The target is ribonuclease P protein component 2 from an unclassified Diapherotrites archaeon, part of the enzyme that trims the 5′ ends of precursor tRNAs.

Target sequence: MNQKKSMNPIPLSLRDKKRYLVFELISEQTLFERDVSFDLKNLLLKLFGELGLSKMNYQFIGFDEKSRKGILKCRHTAVEDLKAGILLLKEVNGVKILPRTLKTSGTVKKAKTFL

The binder is an antibody Fv, numbered sequentially along each chain, and it starts as: VH: EVQLQQSGAELVKPGASVKLSCTASGFTGTSGYMHWVKQRPEQGLEWIGRISMVSGDTKYDPKFQGKATITADTSSNAAYLQLSSLTSEDTAVYFCARRYGITLYWGQGTLVTVSS VL: DIVLTQSPASLAVSLGQRATISCRASESLYYFRYNDLHWYQQKPGQPPKLLIYRASNLQSGIPTRFSGSGSRTDFTLTINPVEADDVATYYCQQDFGGVLAFGGGTKLEIK

Computed backbone of the complex, before any changes:
């Protein structure tokens, strides 16, 4: 009888599942990628703190200035908190915006197809 | 057409205060920071500060804290720069500027002359 | 805070020759895929006028004798050939985090 349950560690990939959140910023003006990254991080730090944001494993992947869509990375357990946080963004570099969340995927490759 | 129209030239005495205005026209809404920039005669451009036309939040260069107060009236699409305790160092052209897209749009400038 | 250092402070160039103006940033302006450094021309009694945006992109309506180059911390504005209408002061400029930064300016004169 092959008893392996106590000898099979939980794979690291099961503890560190990633999600890529596609978002959009509706705006009357061009938004710079750097300003989007800066203001999003500052908002999320205000909402969740340094520890909270670290536990989310938050990473800004990019923002396409033409389509005004971007991609954020986080742990799979943090997706709903990240969505809620983004929806509180009111402006980027003083420019009024309306945020939307569009899609969540398990890979950056698939997330980029939505840009 | 996006335009920033500034108030007229001011001749003021040392120790007085002055309030300059900048009114936006041709913009759709009140979005964007309104910046104020100082330029002394034959000198460079100095950023004073800005106000969010969305939230009203302000930020100043430390050199101008206590000297400058920036306010806004979103109903009239206007921003204001108040300068207090005027000295000869305050004699300058004051520009408002607003980012729209990737560029700044500038007002025509307001000359403030502080004369004893 | 980002500091922009321009050189030279003044420059005298013969008509038809090349003018080169440098701008150095205290930290990299390259962020993701753009260098967010802009060049403005200012003539006496006028507000600044945009020439070049994002290091190398010529603004609509600006003559092709103006060009921008450089990346990260080191940027150059080139005017070639210099014409009489180019007598002005030139500024590099950067906008980030709701803060404007300006270079000290370069006065261009014809000799």

The site on the target spans a helical stretch from Glu33 to Asp39, Phe60 on a strand, and two loop segments, Glu28 to Phe32 and Lys90 to Lys96. Every structure and every effect on binding here comes from computation, not from laboratory measurement.

Each candidate is built on and compared with the reference, the best design so far, which at first is the starting antibody.

## Candidate 1: heavy-chain 99 and 100

Does changing heavy-chain arginine 99 to tyrosine and tyrosine 100 to glutamate make predicted binding better or worse? Far worse.

In the reference, these CDR-H3 residues both touch the target: Arg99 forms a salt bridge with Asp35 and rests against Phe32 and Asn93, while Tyr100 lies against Gln29. The candidate cannot be placed reliably, so its contacts are unknown. Trading a positive charge for a negative one near an aspartate is a plausible cause.

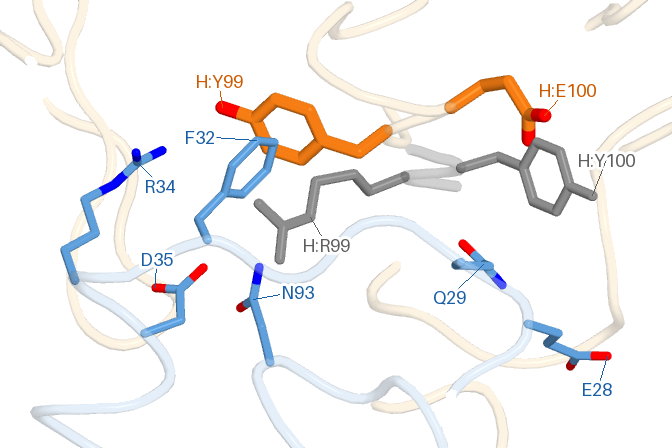
Heavy-chain arginine 99 to tyrosine and tyrosine 100 to glutamate near target Gln29, Phe32 and Asp35, with old side chains gray, new ones orange and target residues blue. Each close-up shows one of several predicted models, with close polar atoms joined by dashes; the discussion ignores those that don't recur across predictions.

## Candidate 2: heavy-chain 55 and 101

Do heavy-chain serine 55 to arginine and glycine 101 to threonine compromise recognition of the target? Yes, in the prediction they do.

Arg55, in CDR-H2, turns a hydrogen bond with target Glu91 into a salt bridge. However, Thr101 loses the glycine's backbone hydrogen bond to target Gln29, and contacts with target Lys96, Phe63 and Glu65 disappear elsewhere. The new charge pair apparently cannot cover those losses.

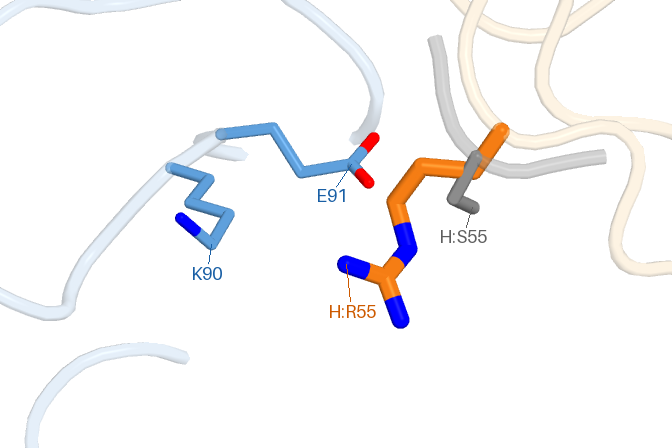
Heavy-chain serine 55 to arginine, with target Lys90 and Glu91.

## Candidate 3: heavy-chain 99, light-chain 96

Is heavy-chain arginine 99 to serine, with light-chain phenylalanine 96 to glycine, favourable or unfavourable for predicted binding? Unfavourable.

Ser99 gives up the salt bridge to target Asp35 and only brushes Gln29. In CDR-L3, Phe96 lies against target Arg34 and Phe38, whereas glycine makes no lasting contact. Heavy-chain Thr30 picks up new contacts, but removing two large side chains probably costs more.

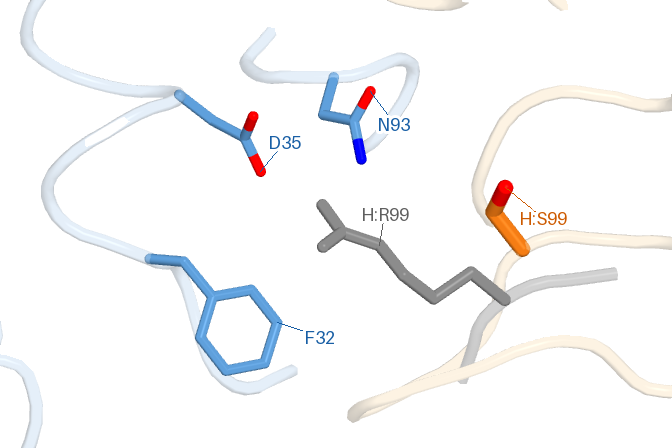
Heavy-chain arginine 99 to serine, with target Phe32, Asp35 and Asn93.

## Candidate 4: heavy-chain 32 and 99

With heavy-chain glycine 32 to alanine and arginine 99 to lysine, is the antibody expected to bind better or worse? Much worse.

Ala32, in CDR-H1, keeps the backbone-to-backbone hydrogen bond with target Gly94. Lys99 keeps the charge but loses the bridge to target Asp35, and only grazes Gln29, Phe32 and Asn93. Arginine's reach and flat guanidinium group may matter, though the alanine could share the blame.

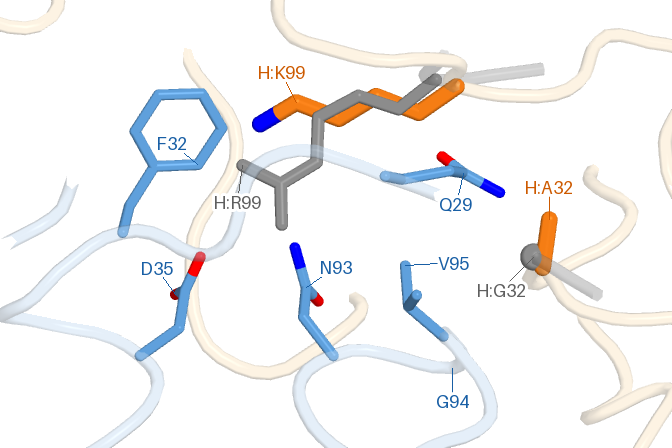
Heavy-chain arginine 99 to lysine and glycine 32 to alanine, with target Phe32, Asp35, Asn93 and Gly94.

## Candidate 5: heavy-chain 29, light-chain 96

Does modelled recognition suffer from heavy-chain glycine 29 to aspartate and light-chain phenylalanine 96 to leucine? No, it improves, and this candidate becomes the reference.

Gly29, in CDR-H1, has no stable contact. Aspartate reaches target Glu28 and Gln29 and hydrogen bonds to the latter, although it sits near Glu28's like charge. Leu96 preserves the packing against target Arg34 and Phe38, and light-chain Gln94 gains a hydrogen bond to Arg34. Either edit could be responsible.

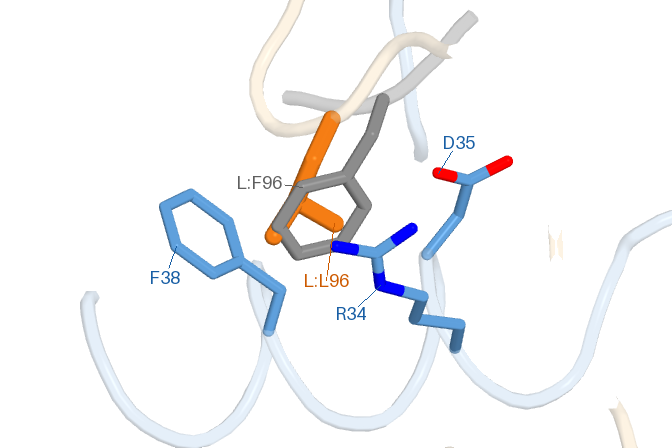
Light-chain phenylalanine 96 to leucine, with target Arg34, Asp35 and Phe38.

## Candidate 6: heavy-chain 101, light-chain 36

Are heavy-chain glycine 101 to isoleucine and light-chain aspartate 36 to serine favourable or unfavourable? The prediction is strongly unfavourable.

In this reference Gly101 only skims the target around Gln29 and Phe32, as does isoleucine. Ser36, in CDR-L1, touches target Arg34 just as aspartate does. The contacts leave the drop unexplained, though a lost negative charge beside Arg34 or a stiffer CDR-H3 could contribute.

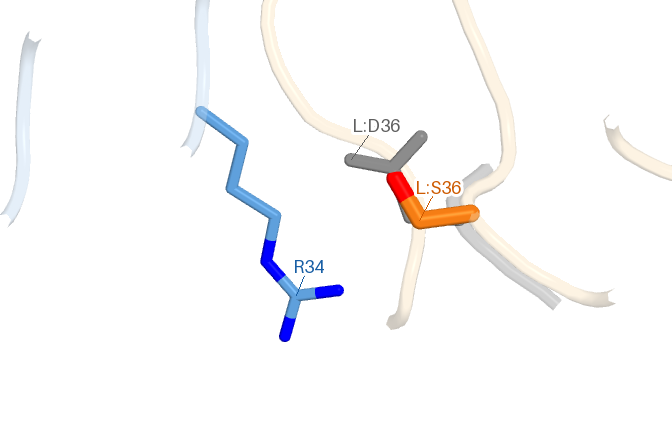
Light-chain aspartate 36 to serine, with target Arg34.

## Candidate 7: heavy-chain 28, light-chain 34

Do heavy-chain threonine 28 to histidine and light-chain tyrosine 34 to lysine leave predicted binding better or worse? Neither; it looks about equal, and the reference stays.

Both threonine and histidine hardly reach target Glu28. Lys34 exchanges the tyrosine's contact with target Glu65 for a salt bridge to Glu33, but light-chain Arg33 loses its own bridge to that glutamate. One bridge seems simply to replace another.

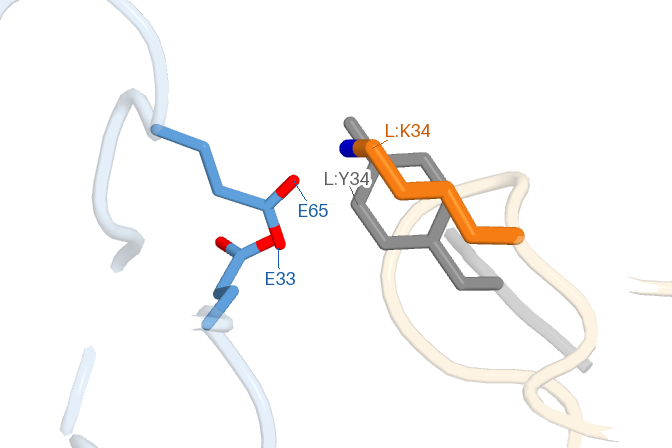
Light-chain tyrosine 34 to lysine, with target Glu33 and Glu65.

## Candidate 8: heavy-chain 32, light-chain 96

Is recognition compromised by heavy-chain glycine 32 to valine and light-chain leucine 96 to aspartate? Yes, the predicted loss is severe.

No dependable pose emerges, so only the old contacts offer clues. Gly32 bonds backbone to backbone with target Gly94, where a branched side chain may not fit. Leu96 covers target Arg34 and Phe38, and a carboxylate is a poor partner for that aromatic ring.

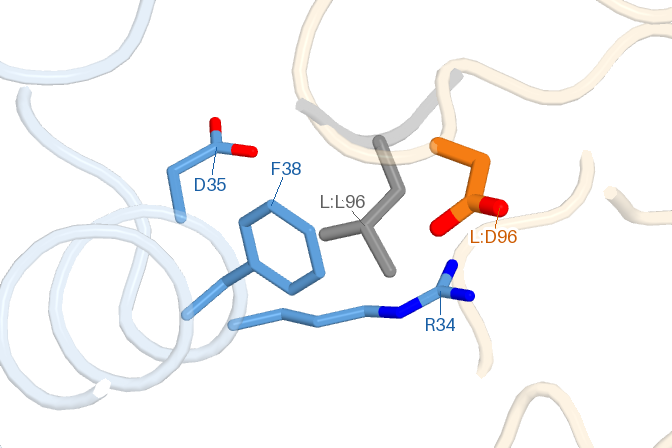
Light-chain leucine 96 to aspartate, laid onto the reference's pose, with target Arg34, Asp35 and Phe38.

## Candidate 9: heavy-chain 52, light-chain 31

Does the prediction count heavy-chain serine 52 to valine and light-chain tyrosine 31 to lysine as favourable or unfavourable? Highly unfavourable.

Ser52 hydrogen bonds to target Glu91, which valine's side chain cannot do. Tyr31 lies against target Arg34 and Ser37 and hydrogen bonds to the serine. Lysine retains only the Arg34 contact, putting two positive groups together. Both edits may hurt.

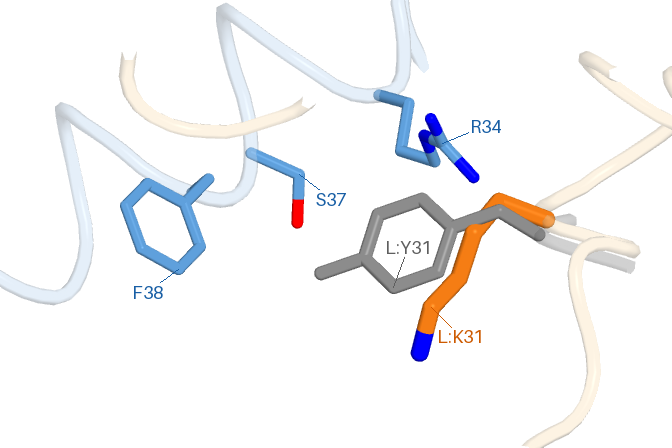
Light-chain tyrosine 31 to lysine, with target Arg34, Ser37 and Phe38.

## Candidate 10: light-chain 32 and 98

Is binding predicted to be better or worse after light-chain phenylalanine 32 to asparagine and glycine 98 to serine? Worse, by a wide margin.

The CDR-L1 phenylalanine spans target Glu33, Ser37 and Phe60. Asparagine hydrogen bonds to Glu33 but abandons the other two, and light-chain Leu96 loses target Phe38. Position 98 only grazes target Asn93 either way, so lost hydrophobic packing is the likelier explanation.

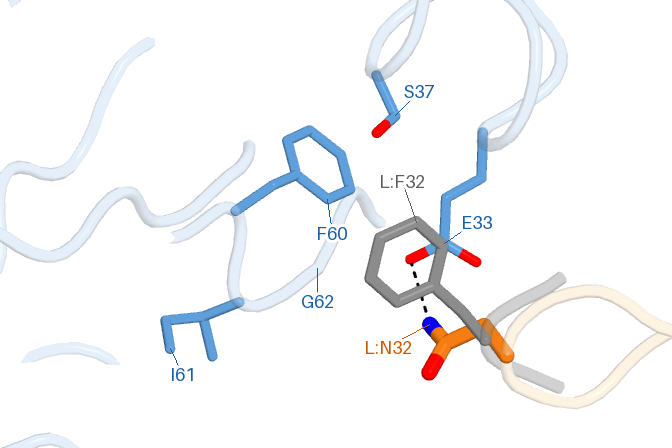
Light-chain phenylalanine 32 to asparagine, with target Glu33, Ser37 and Phe60.

## Candidate 11: heavy-chain 29 and 54

Do heavy-chain aspartate 29 to threonine and valine 54 to asparagine compromise recognition? No, it is predicted to improve, making this the new reference.

Thr29 keeps the packing against target Glu28 and Gln29 and the hydrogen bond to Gln29, without the like charge. Asn54 still touches target Lys96 and adds a hydrogen bond to Glu91. Elsewhere some contacts come and go, including a lost salt bridge to target Glu65. Both edits make chemical sense, but their shares cannot be separated.

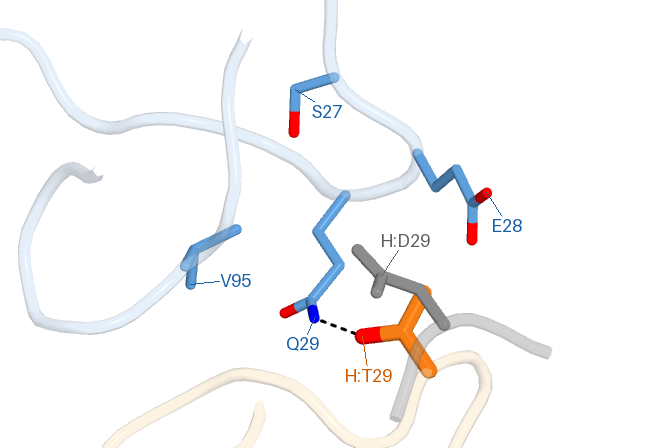
Heavy-chain aspartate 29 to threonine, with target Glu28 and Gln29.

## Candidate 12: heavy-chain 33, light-chain 31

Are heavy-chain tyrosine 33 to valine and light-chain tyrosine 31 to phenylalanine favourable or unfavourable for computed binding? Unfavourable.

Tyr33 covers target Asn93 and Gly94, while the smaller valine reaches only Asn93. Nearby, heavy-chain Ser31 loses its packing against target Lys96 but gains a hydrogen bond to Gln29. Light-chain Phe31 keeps the tyrosine's contact with target Arg34, so suspicion falls more on the valine.

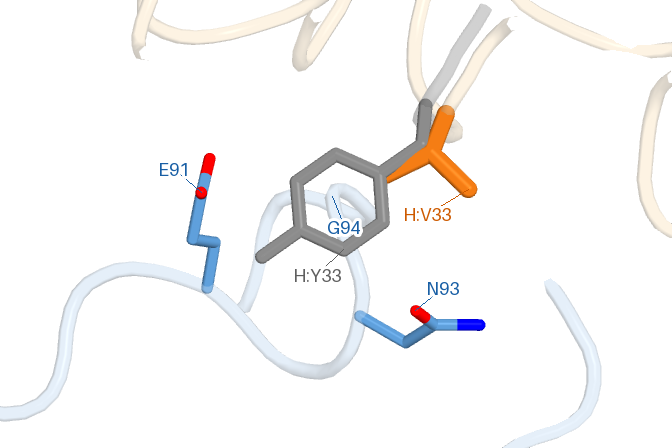
Heavy-chain tyrosine 33 to valine, with target Glu91, Asn93 and Gly94.

## Candidate 13: heavy-chain 54 and 99

Do heavy-chain asparagine 54 to serine and arginine 99 to tyrosine make expected binding better or worse? Far worse.

Ser54 preserves the asparagine's contacts with target Glu91 and Lys96, although heavy-chain Ser55 loses its bond to Glu91. Tyr99 forfeits the salt bridge to target Asp35 and makes only glancing contacts. That bridge is the likelier loss, as in the earlier replacements of Arg99.

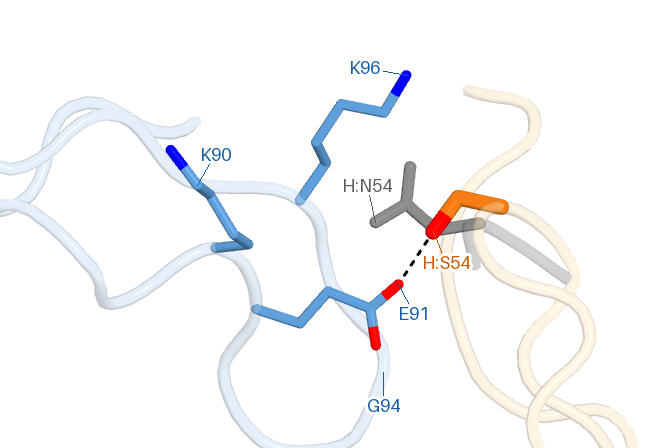
Heavy-chain asparagine 54 to serine, with target Glu91 and Lys96.

## Candidate 14: heavy-chain 31, light-chain 36

Does recognition suffer from heavy-chain serine 31 to aspartate and light-chain aspartate 36 to glutamate? No, it is predicted to be about the same, and the reference stays.

Like serine, Asp31 hydrogen bonds to target Gln29 and the Lys96 backbone and touches Val95, though it no longer packs against Lys96. Glu36 maintains the aspartate's salt bridge with target Arg34. Similar contacts fit the similar outcome.

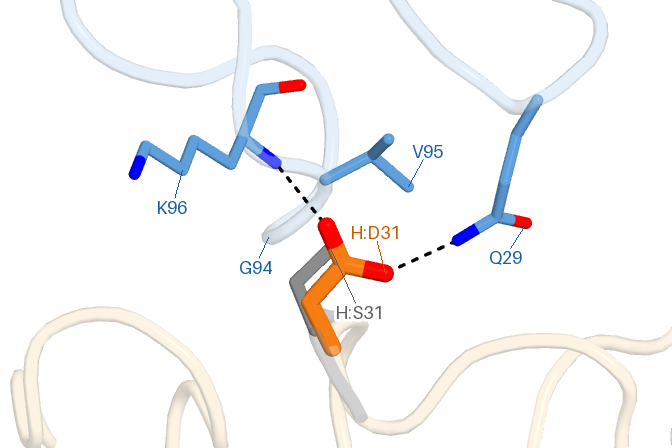
Heavy-chain serine 31 to aspartate, with target Gln29, Val95 and Lys96.

## What the target wants

The best design is candidate 11, which carries heavy-chain glycine 29 to threonine, heavy-chain valine 54 to asparagine and light-chain phenylalanine 96 to leucine. It is predicted to bind far better than the start, with a confidently modelled interface.

Final sequence: VH: EVQLQQSGAELVKPGASVKLSCTASGFTTTSGYMHWVKQRPEQGLEWIGRISMNSGDTKYDPKFQGKATITADTSSNAAYLQLSSLTSEDTAVYFCARRYGITLYWGQGTLVTVSS VL: DIVLTQSPASLAVSLGQRATISCRASESLYYFRYNDLHWYQQKPGQPPKLLIYRASNLQSGIPTRFSGSGSRTDFTLTINPVEADDVATYYCQQDLGGVLAFGGGTKLEIK

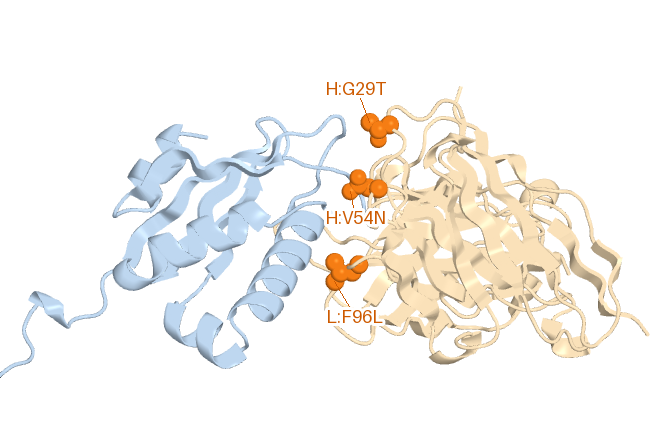
The final complex, with the target pale blue, the binder pale orange and side chains that differ from the start as orange spheres.

Because all edits come in pairs, preferences at single positions are inferences. On the heavy chain, the predictions favour arginine at 99, paired with target Asp35; every candidate replacing it fares worse, even with lysine. They favour small hydrogen-bonding side chains at 52, 54 and 55 around target Glu91, and a neutral polar one at 29 beside Glu28 and Gln29. Gly32 and Tyr33 suit the target's Asn93–Gly94 loop.

On the light chain, they favour aromatic rings at 31 and 32, against target Arg34 and Phe60 respectively, a hydrophobic residue such as leucine at 96 against Phe38, and either acidic residue at 36 facing Arg34.

The predictions discourage enlarging heavy-chain glycines 32 and 101, putting lysine beside target Arg34, and replacing the hydrophobic side chains that meet target Phe38 and Phe60 with small or polar ones. They also give little reason to add a salt bridge at the expense of existing contacts.